# A helical minibinder against a Flavobacterium response regulator

A tryptophan on one helix marks the binding site of this target, a response regulator from Flavobacterium. Beside it lie a cluster of phenylalanines and leucines, a pair of acidic side chains and a loop bearing an isoleucine. The starting binder, 91 residues long, lays its first two helices across this surface.

Target sequence: MAVILEKTKILVYDKSGVFLRYFTKGISDCDFIAFSGTEGADFSLYDYNLILFVADNEINLNEFFKLLNSRVQILFASSLKNNPEDIEELKSWFDIKFININGTKKEVILQLRFHLNQYSKKRLNAQVYI

Starting binder: SLASKIREVFEALMDVVKGVFDKSKKAVKALVKFLLRQLKQALKDDPEASEKAEELIEAVENAEFENVEEFMEFLAEMEEELIEAVEENRQ

Backbone model:
Amino acid sequence: MAVILEKTKILVYDKSGVFLRYFTKGISDCDFIAFSGTEGADFSLYDYNLILFVADNEINLNEFFKLLNSRVQILFASSLKNNPEDIEELKSWFDIKFININGTKKEVILQLRFHLNQYSKKRLNAQVYI
Amino acid sequence: SLASKIREVFEALMDVVKGVFDKSKKAVKALVKFLLRQLKQALKDDPEASEKAEELIEAVENAEFENVEEFMEFLAEMEEELIEAVEENRQ
């Protein structure tokens, strides 16, 4: 008997909206929901499977650090090249993955797809005996 | 303002550091350097503040500390140095 998982729900922090549109068009088997900042009293991060945080050149990283404490997995997307040793250390201690958005649209979508596939495998393994 | 945004970011960072410090000093350093690299990029149009951020990255790399209180004082000094650098360029 196969188990059918619900679509992965991804909360997207993307102030420009450009990458939200990219991802929504390029990946049809996930729900990408914009974080607007005006969510009502019923809002809960725990209604979502993943957070996609698109960092731009602004100093508004306080939201990112607050999300690190939430225990919801974060995909951090930015144009900045990071020190690989620091990235590995962060991945050891936080539930975070990194996407570099400097490449082509296709390359960025492939990175996102890779992480989503890994997430889906983890979810399926946790719920299914065969 | 830019200074108030820096204060907010450091406050949020300090909350995360308190939760991780006893588990891994490497993770704490990696997190602080990650923040400083993002700040340096955001401050690239302000050469003095950007250079200060780079100096602070090196200071974190070389830092030795025995406990979380020492590290928090170190972070507080870094915050003040960045704010001072940003505010001087508003003259």

None of these binders has been made or assayed; structures and binding effects alike are computed. Each design is compared with the baseline, the best binder so far. Substitutions are always in the binder, and residues with three-letter names belong to the target unless assigned to the binder.

## The Ile59 loop and the acidic helix

The first design changes leucine 2, which rests against the target's Ile59, to arginine. Once this substitution is introduced, the predicted interaction strengthens, and the design becomes the baseline. Arginine keeps the Ile59 contact and adds no other, so the contacts leave the gain unexplained.

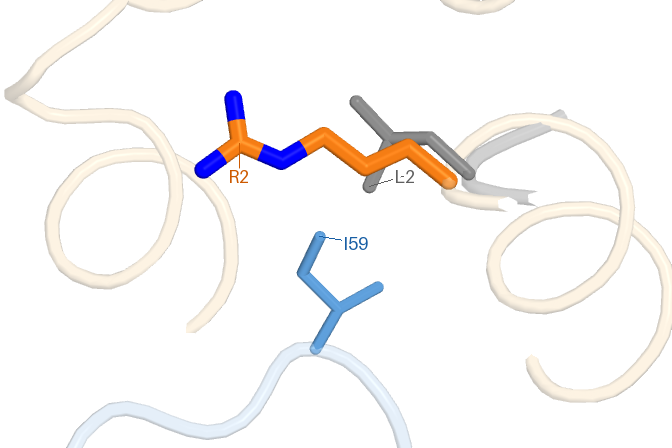
Leucine 2 to arginine beside Ile59, with the old side chain gray, the new one orange and the target blue. Here and below, any dashes link polar atoms that lie close in one sampled model; some don't hold up in repeat predictions, and the text doesn't count them.

The next design combines lysine 5 to tryptophan, lysine 23 to valine, leucine 35 to serine and alanine 42 to tyrosine. The original residues touch Ile59, Trp93, Phe65 and Glu58, respectively. The set yields a binder predicted to grip the target less firmly than the baseline. Tryptophan adds Asn60, but serine only grazes Leu61 and Phe65, and the binder's Val9 loses Phe65. Thinner cover over Phe65 is a possible cause, though no substitution is isolated.

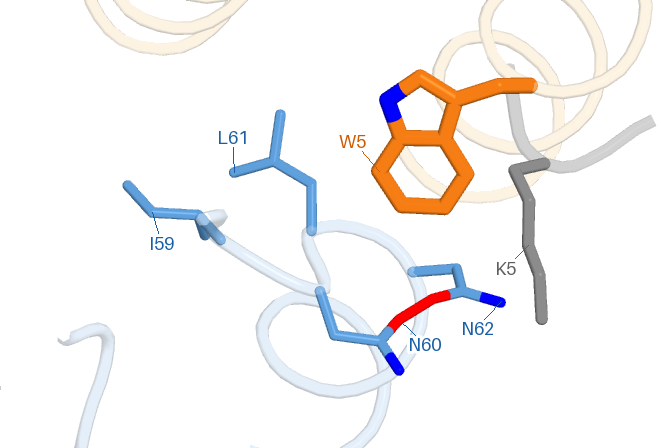
Lysine 5 to tryptophan, with target Ile59, Asn60, Leu61 and Asn62.

Alanine 30, which sits on helix 2 against Asp86, Glu89 and Leu90, is changed to leucine. Computed against the baseline, the outcome is negative for binding. The Leu90 contact disappears, as does the salt bridge from the binder's Lys33 to Asp86. The larger side chain probably holds the two helices apart.

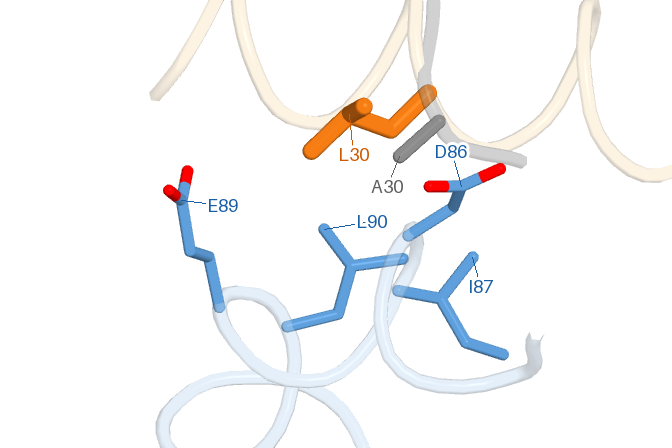
Alanine 30 to leucine, with target Asp86, Ile87, Glu89 and Leu90.

## The phenylalanine cluster

Another design joins alanine 12 to phenylalanine, serine 24 to phenylalanine, lysine 26 to histidine and phenylalanine 34 to tyrosine. In the baseline, the alanine touches Asn62, the serine hydrogen-bonds to Glu89 beside Trp93, and the lysine meets Glu89. The phenylalanine nests among Phe64, Phe76, Asn82, Leu90 and Phe98. The prediction reads as a probable large loss in affinity. No reliable bound arrangement emerges, so crowding by the new rings and burial of the tyrosine hydroxyl remain conjectures.

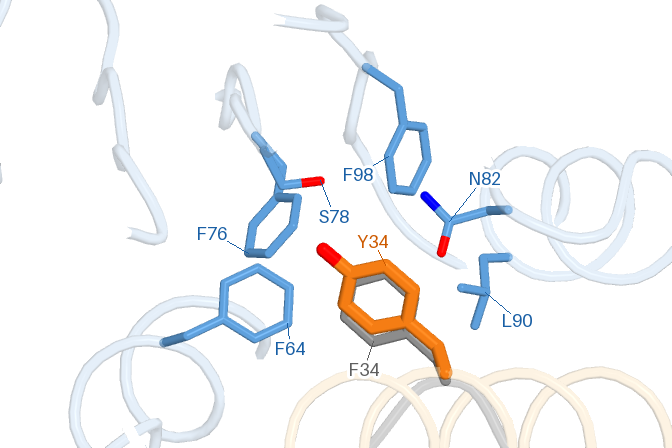
Phenylalanine 34 to tyrosine, overlaid on the earlier pose, with target Phe64, Phe76, Leu90 and Phe98.

Leucine 35, on helix 2 against Phe65, is shortened to valine. Following this substitution, the modelled complex shows impaired binding. Valine still reaches Phe65, but the binder's Val9 loses that ring and its Ala12 loses Asn62, while some contacts form elsewhere. Leucine's length may help seat both helices, since serine here also accompanies the loss at position 9.

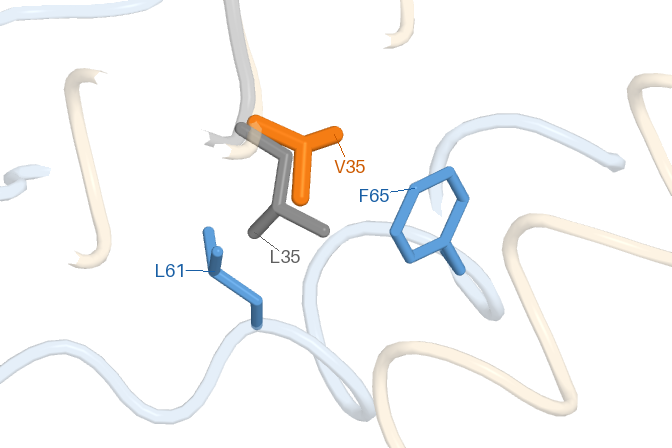
Leucine 35 to valine, with target Leu61 and Phe65.

Glutamate 8 to lysine and alanine 12 to serine alter two neighbours of Asn62. They come with lysine 23 to arginine, at Trp93, and leucine 39 to arginine, at Ile59. Predicted affinity for the target worsens. The binder shifts, and although its Arg23 hydrogen-bonds to the Trp93 backbone, positions 2, 5 and 39 all leave Ile59 and its Lys8 finds no stable partner. Release of the loop may outweigh the new bond.

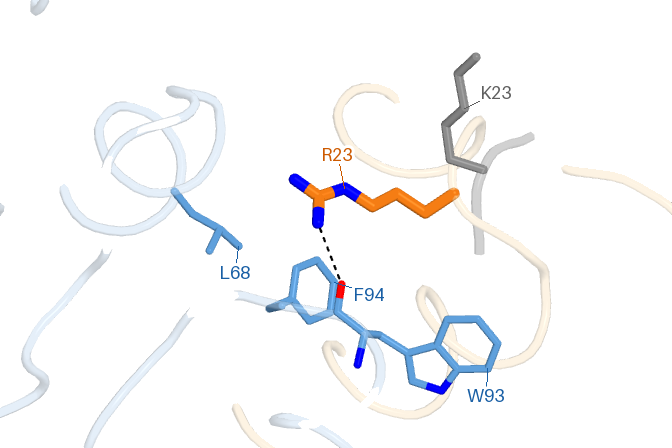
Lysine 23 to arginine, with the old binder overlaid on the new pose, near target Leu68, Trp93 and Phe94.

## Trp93 and its surroundings

Alanine 27, facing Trp93 from the start of helix 2, is changed to valine. Once valine is introduced, the computed interaction strengthens, and the substitution joins the binder's Arg2 in the baseline. Valine retains Trp93, and the binder's Val20 now meets the ring while its Ser24 loses it. A modest increase in nonpolar surface probably suits the broad indole.

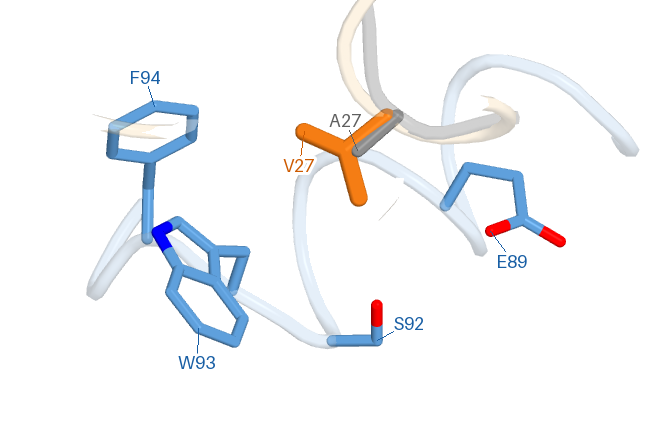
Alanine 27 to valine, with target Glu89, Ser92, Trp93 and Phe94.

Lysine 33 to arginine replaces a residue salt-bridged to Asp86. It yields a binder expected to grip about as firmly as the baseline, and is not retained. Arginine forms the same bridge, suggesting that either positive side chain serves.

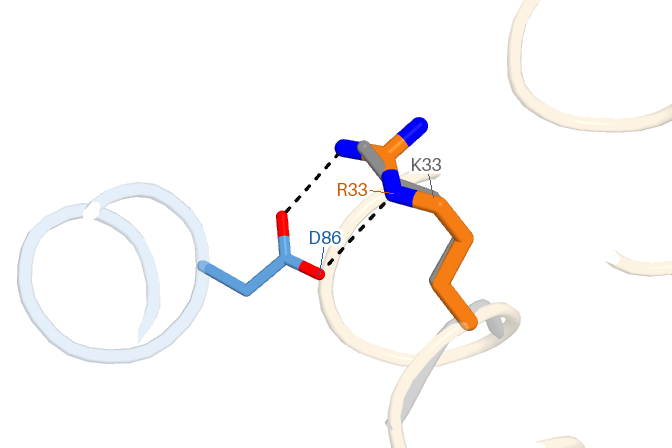
Lysine 33 to arginine beside target Asp86.

Lysine 23, lying against Trp93 at the end of helix 1, is changed to glutamate. The computed outcome is essentially flat for binding, and the baseline stands. Glutamate also leans on Trp93, so this contact probably depends more on the side chain's methylene groups than on its charge.

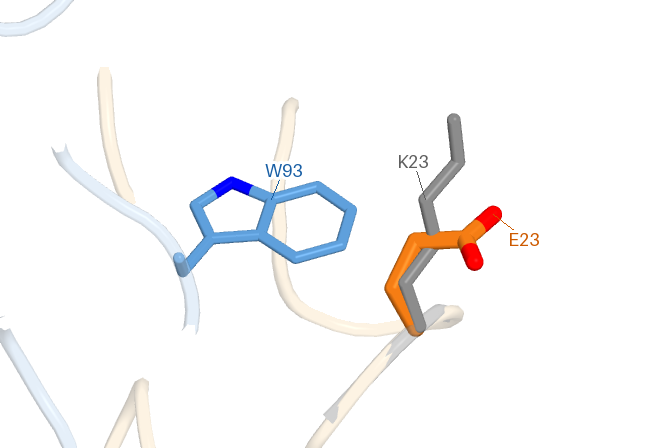
Lysine 23 to glutamate beside target Trp93.

Leucine 31, on helix 2 against Leu90 and Phe94, is changed to asparagine. The prediction points to a large loss in affinity, and the binder can no longer be placed with confidence. Because the two side chains are broadly similar in size, the likely cost is a polar amide in a hydrophobic patch.

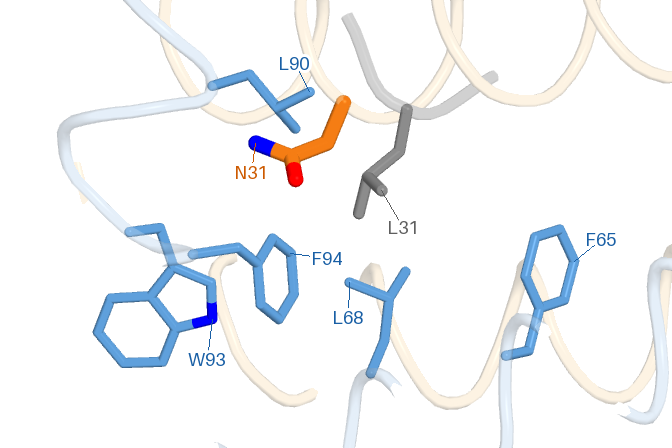
Leucine 31 to asparagine, with target Phe65, Leu68, Leu90, Trp93 and Phe94.

The next design carries lysine 26 to arginine, leucine 31 to tryptophan, arginine 37 to tyrosine and leucine 39 to isoleucine. Beforehand, position 26 touches Glu89, 31 touches Leu90 and Phe94, 37 touches Asn83 and pairs with Asp86, and 39 touches Ile59. Following these substitutions, the modelled complex shows severely impaired binding. Tryptophan reaches widely into the hydrophobic cluster and the binder's Arg26 pairs with Glu89, but position 37 loses its salt bridge and isoleucine only brushes Ile59. Those losses, or strain from the bulky indole, may outweigh the added contacts.

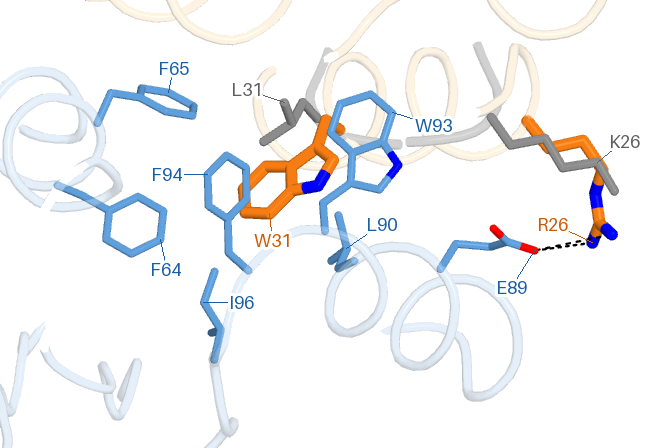
Leucine 31 to tryptophan and lysine 26 to arginine, with target Phe64, Phe65, Glu89, Leu90, Trp93 and Phe94.

## The polar rim

Glutamate 8 to isoleucine and alanine 12 to arginine, both at Asn62, accompany alanine 30 to leucine and arginine 37 to asparagine, whose original side chains both meet Asp86. Predicted affinity worsens sharply. Without a dependable pose, new contacts cannot be assigned. Leucine at 30 is already unfavorable alone, and asparagine cannot replace a salt bridge, so both may contribute.

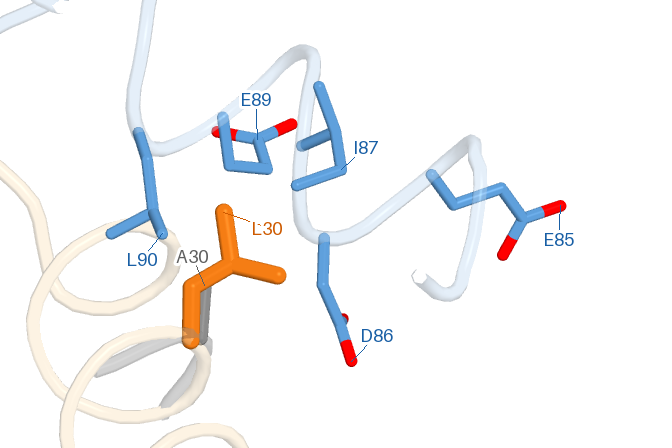
Alanine 30 to leucine, overlaid on the earlier pose, with target Asp86, Glu89 and Leu90.

Glutamine 41, touching Leu80 from late in helix 2, is changed to histidine. Once histidine is introduced, the predicted interaction persists almost unaltered, and the baseline is kept. The Leu80 contact survives, suggesting that this edge position accepts either polar side chain.

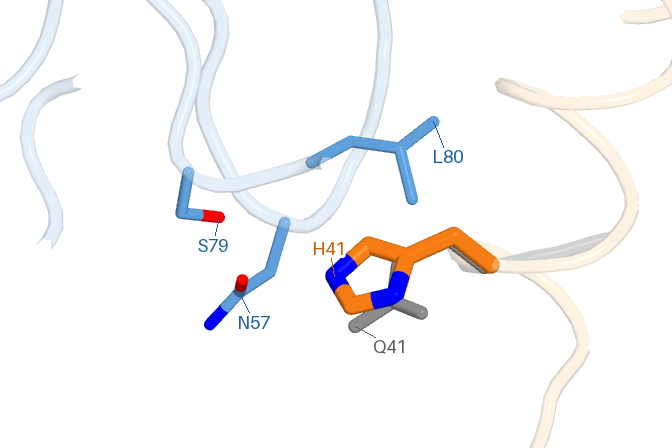
Glutamine 41 to histidine, with target Asn57, Ser79 and Leu80.

Valine 27 to histidine revisits the position facing Trp93. It yields a binder predicted to hold the target less firmly than the baseline. Histidine keeps Trp93 and hydrogen-bonds to Glu89 and Ser92, but the binder's Val16 and Val20 both lose Phe94. Exposed hydrogen bonds may not repay that lost packing, and valine appears to fit between the smaller alanine and the larger histidine.

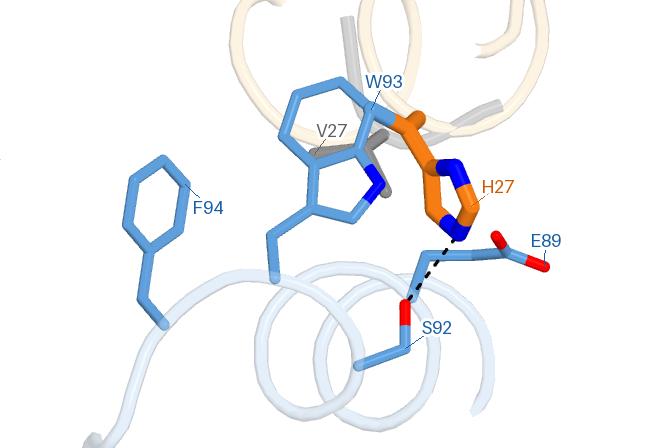
Valine 27 to histidine, with target Glu89, Ser92, Trp93 and Phe94.

## The loop backbone and the adjoining core

One design combines valine 9 to serine, glycine 19 to glutamate, lysine 33 to arginine and leucine 75 to valine. The original valine contacts Leu61, Asn62 and Phe65, the lysine pairs with Asp86, and the other two have no lasting target contact. The prediction reads as a large gain in affinity, and all four substitutions enter the baseline.

Serine hydrogen-bonds to Asn60 and to the backbone of Ile59 and Leu61, while the binder's Lys5 and Glu8 also engage Asn60. The new glutamate merely skims Asn69, position 75 stays off the interface, and arginine keeps the Asp86 bridge, having made little difference alone. Anchoring of the loop by a small hydroxyl side chain is the likeliest explanation, but no design isolates it.

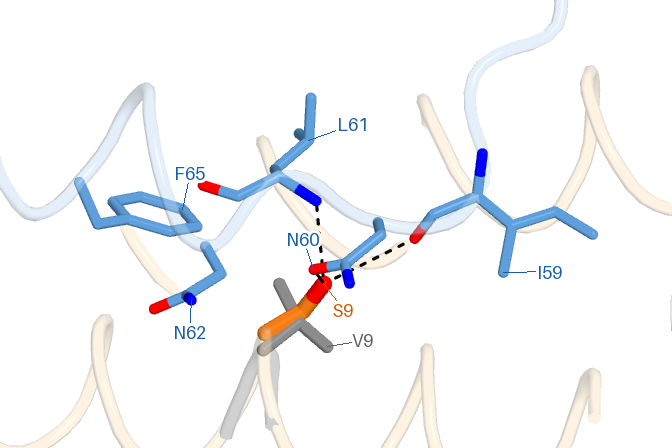
Valine 9 to serine, with target Ile59, Asn60, Leu61, Asn62 and Phe65.

Valine 16 to tryptophan, glutamate 19 to valine, serine 24 to lysine and glutamine 38 to histidine follow together. In the baseline, position 16 touches Phe65 and Phe94, 19 skims Asn69, 24 meets Glu89 and Trp93, and 38 touches Leu61 and bonds to the Ala55 backbone. The computed outcome is about flat for binding, so none is carried forward. Tryptophan and histidine hydrogen-bond to the backbone of Phe65 and Glu58, respectively, and lysine trades Glu89 for Ser92. Gains and losses may roughly cancel.

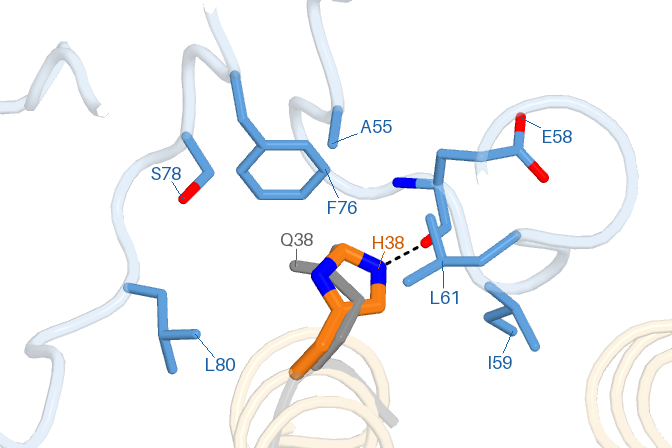
Glutamine 38 to histidine, with target Ala55, Glu58, Ile59 and Leu61.

Another design brings lysine 5 to alanine, leucine 13 to arginine, leucine 31 to glutamine and leucine 39 to isoleucine. The lysine lies along Ile59 and Asn60, while the leucines cover Phe65, the Leu90 and Phe94 pair, and Ile59, respectively. The model indicates a probable large loss in affinity and gives no trustworthy pose. Polar groups at 13 and 31 plausibly disrupt the hydrophobic core, in line with asparagine at 31.

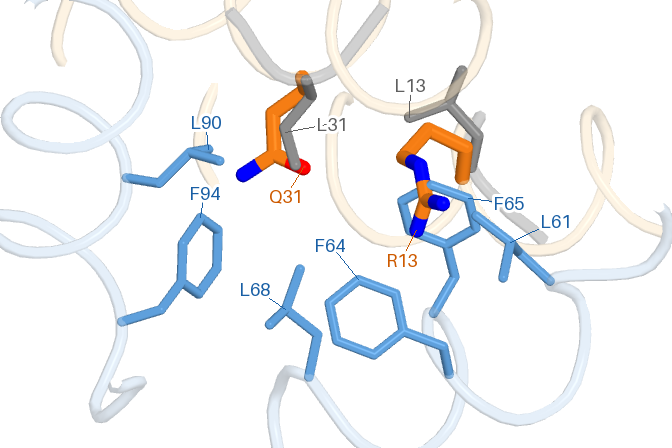
Leucine 31 to glutamine and leucine 13 to arginine, overlaid on the earlier pose, with target Leu61, Phe65, Leu90 and Phe94.

Glutamate 8 to aspartate, lysine 26 to glutamate, leucine 31 to glutamate and alanine 42 to valine are also combined. Originally, position 8 meets Asn60 and Asn62, 26 meets Glu89, 31 meets Leu90 and Phe94, and 42 meets Asn57 and Ile59. Predicted affinity worsens greatly. The binder shifts, with positions 2, 5 and 42 leaving Ile59, its Glu26 moving to Trp93 and its Glu31 lying against Leu68 and Phe94. A charge among nonpolar residues and repulsion from Glu89 are both plausible causes.

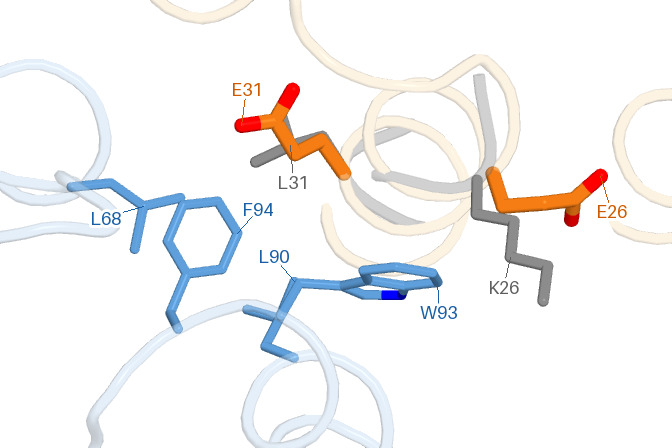
Leucine 31 and lysine 26 to glutamate, with the old binder overlaid on the new pose, near target Leu68, Leu90, Trp93 and Phe94.

## What the target wants from a binder

The best design overall has this sequence: SRASKIRESFEALMDVVKEVFDKSKKVVKALVRFLLRQLKQALKDDPEASEKAEELIEAVENAEFENVEEFMEFVAEMEEELIEAVEENRQ

This binder differs from the start by its Arg2, Ser9, Glu19, Val27, Arg33 and Val75. It is predicted to bind far better, with a confidently modelled interface.

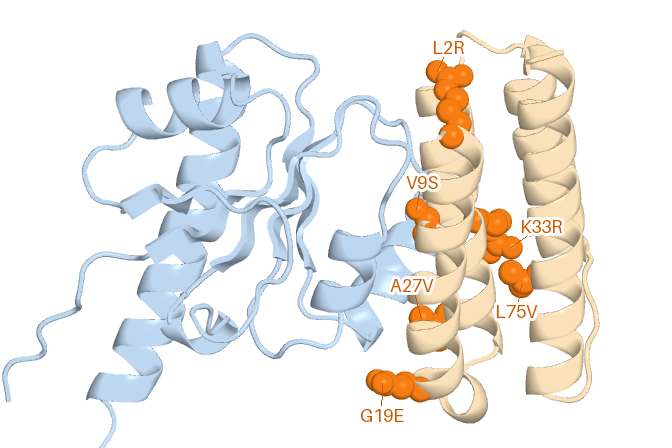
The final complex, with the target pale blue, the binder pale orange and side chains that differ from the start as orange spheres.

The predictions favor a hydrophobic centre, with the binder's Leu13, Val16, Leu31, Phe34 and Leu35 covering the target's phenylalanine cluster. Single substitutions support leucine at 31 and 35, while the other positions rest on contacts and combined designs. Along the Trp93 helix, the preferred binder residues are compact: valine at 27 and alanine at 30.

Around this centre, the favored designs present positive side chains at 33 and 37 to Asp86 and stay close to the Ile59 loop, with arginine at 2, leucine at 39 and, probably, a hydrogen-bonding serine at 9. Position 23 tolerates glutamate and position 41 histidine. The predictions disfavor polar or charged residues at 31, added bulk at 30, a shorter side chain at 35 and histidine at 27, as well as new contacts that come at the expense of the core or the hold on the loop.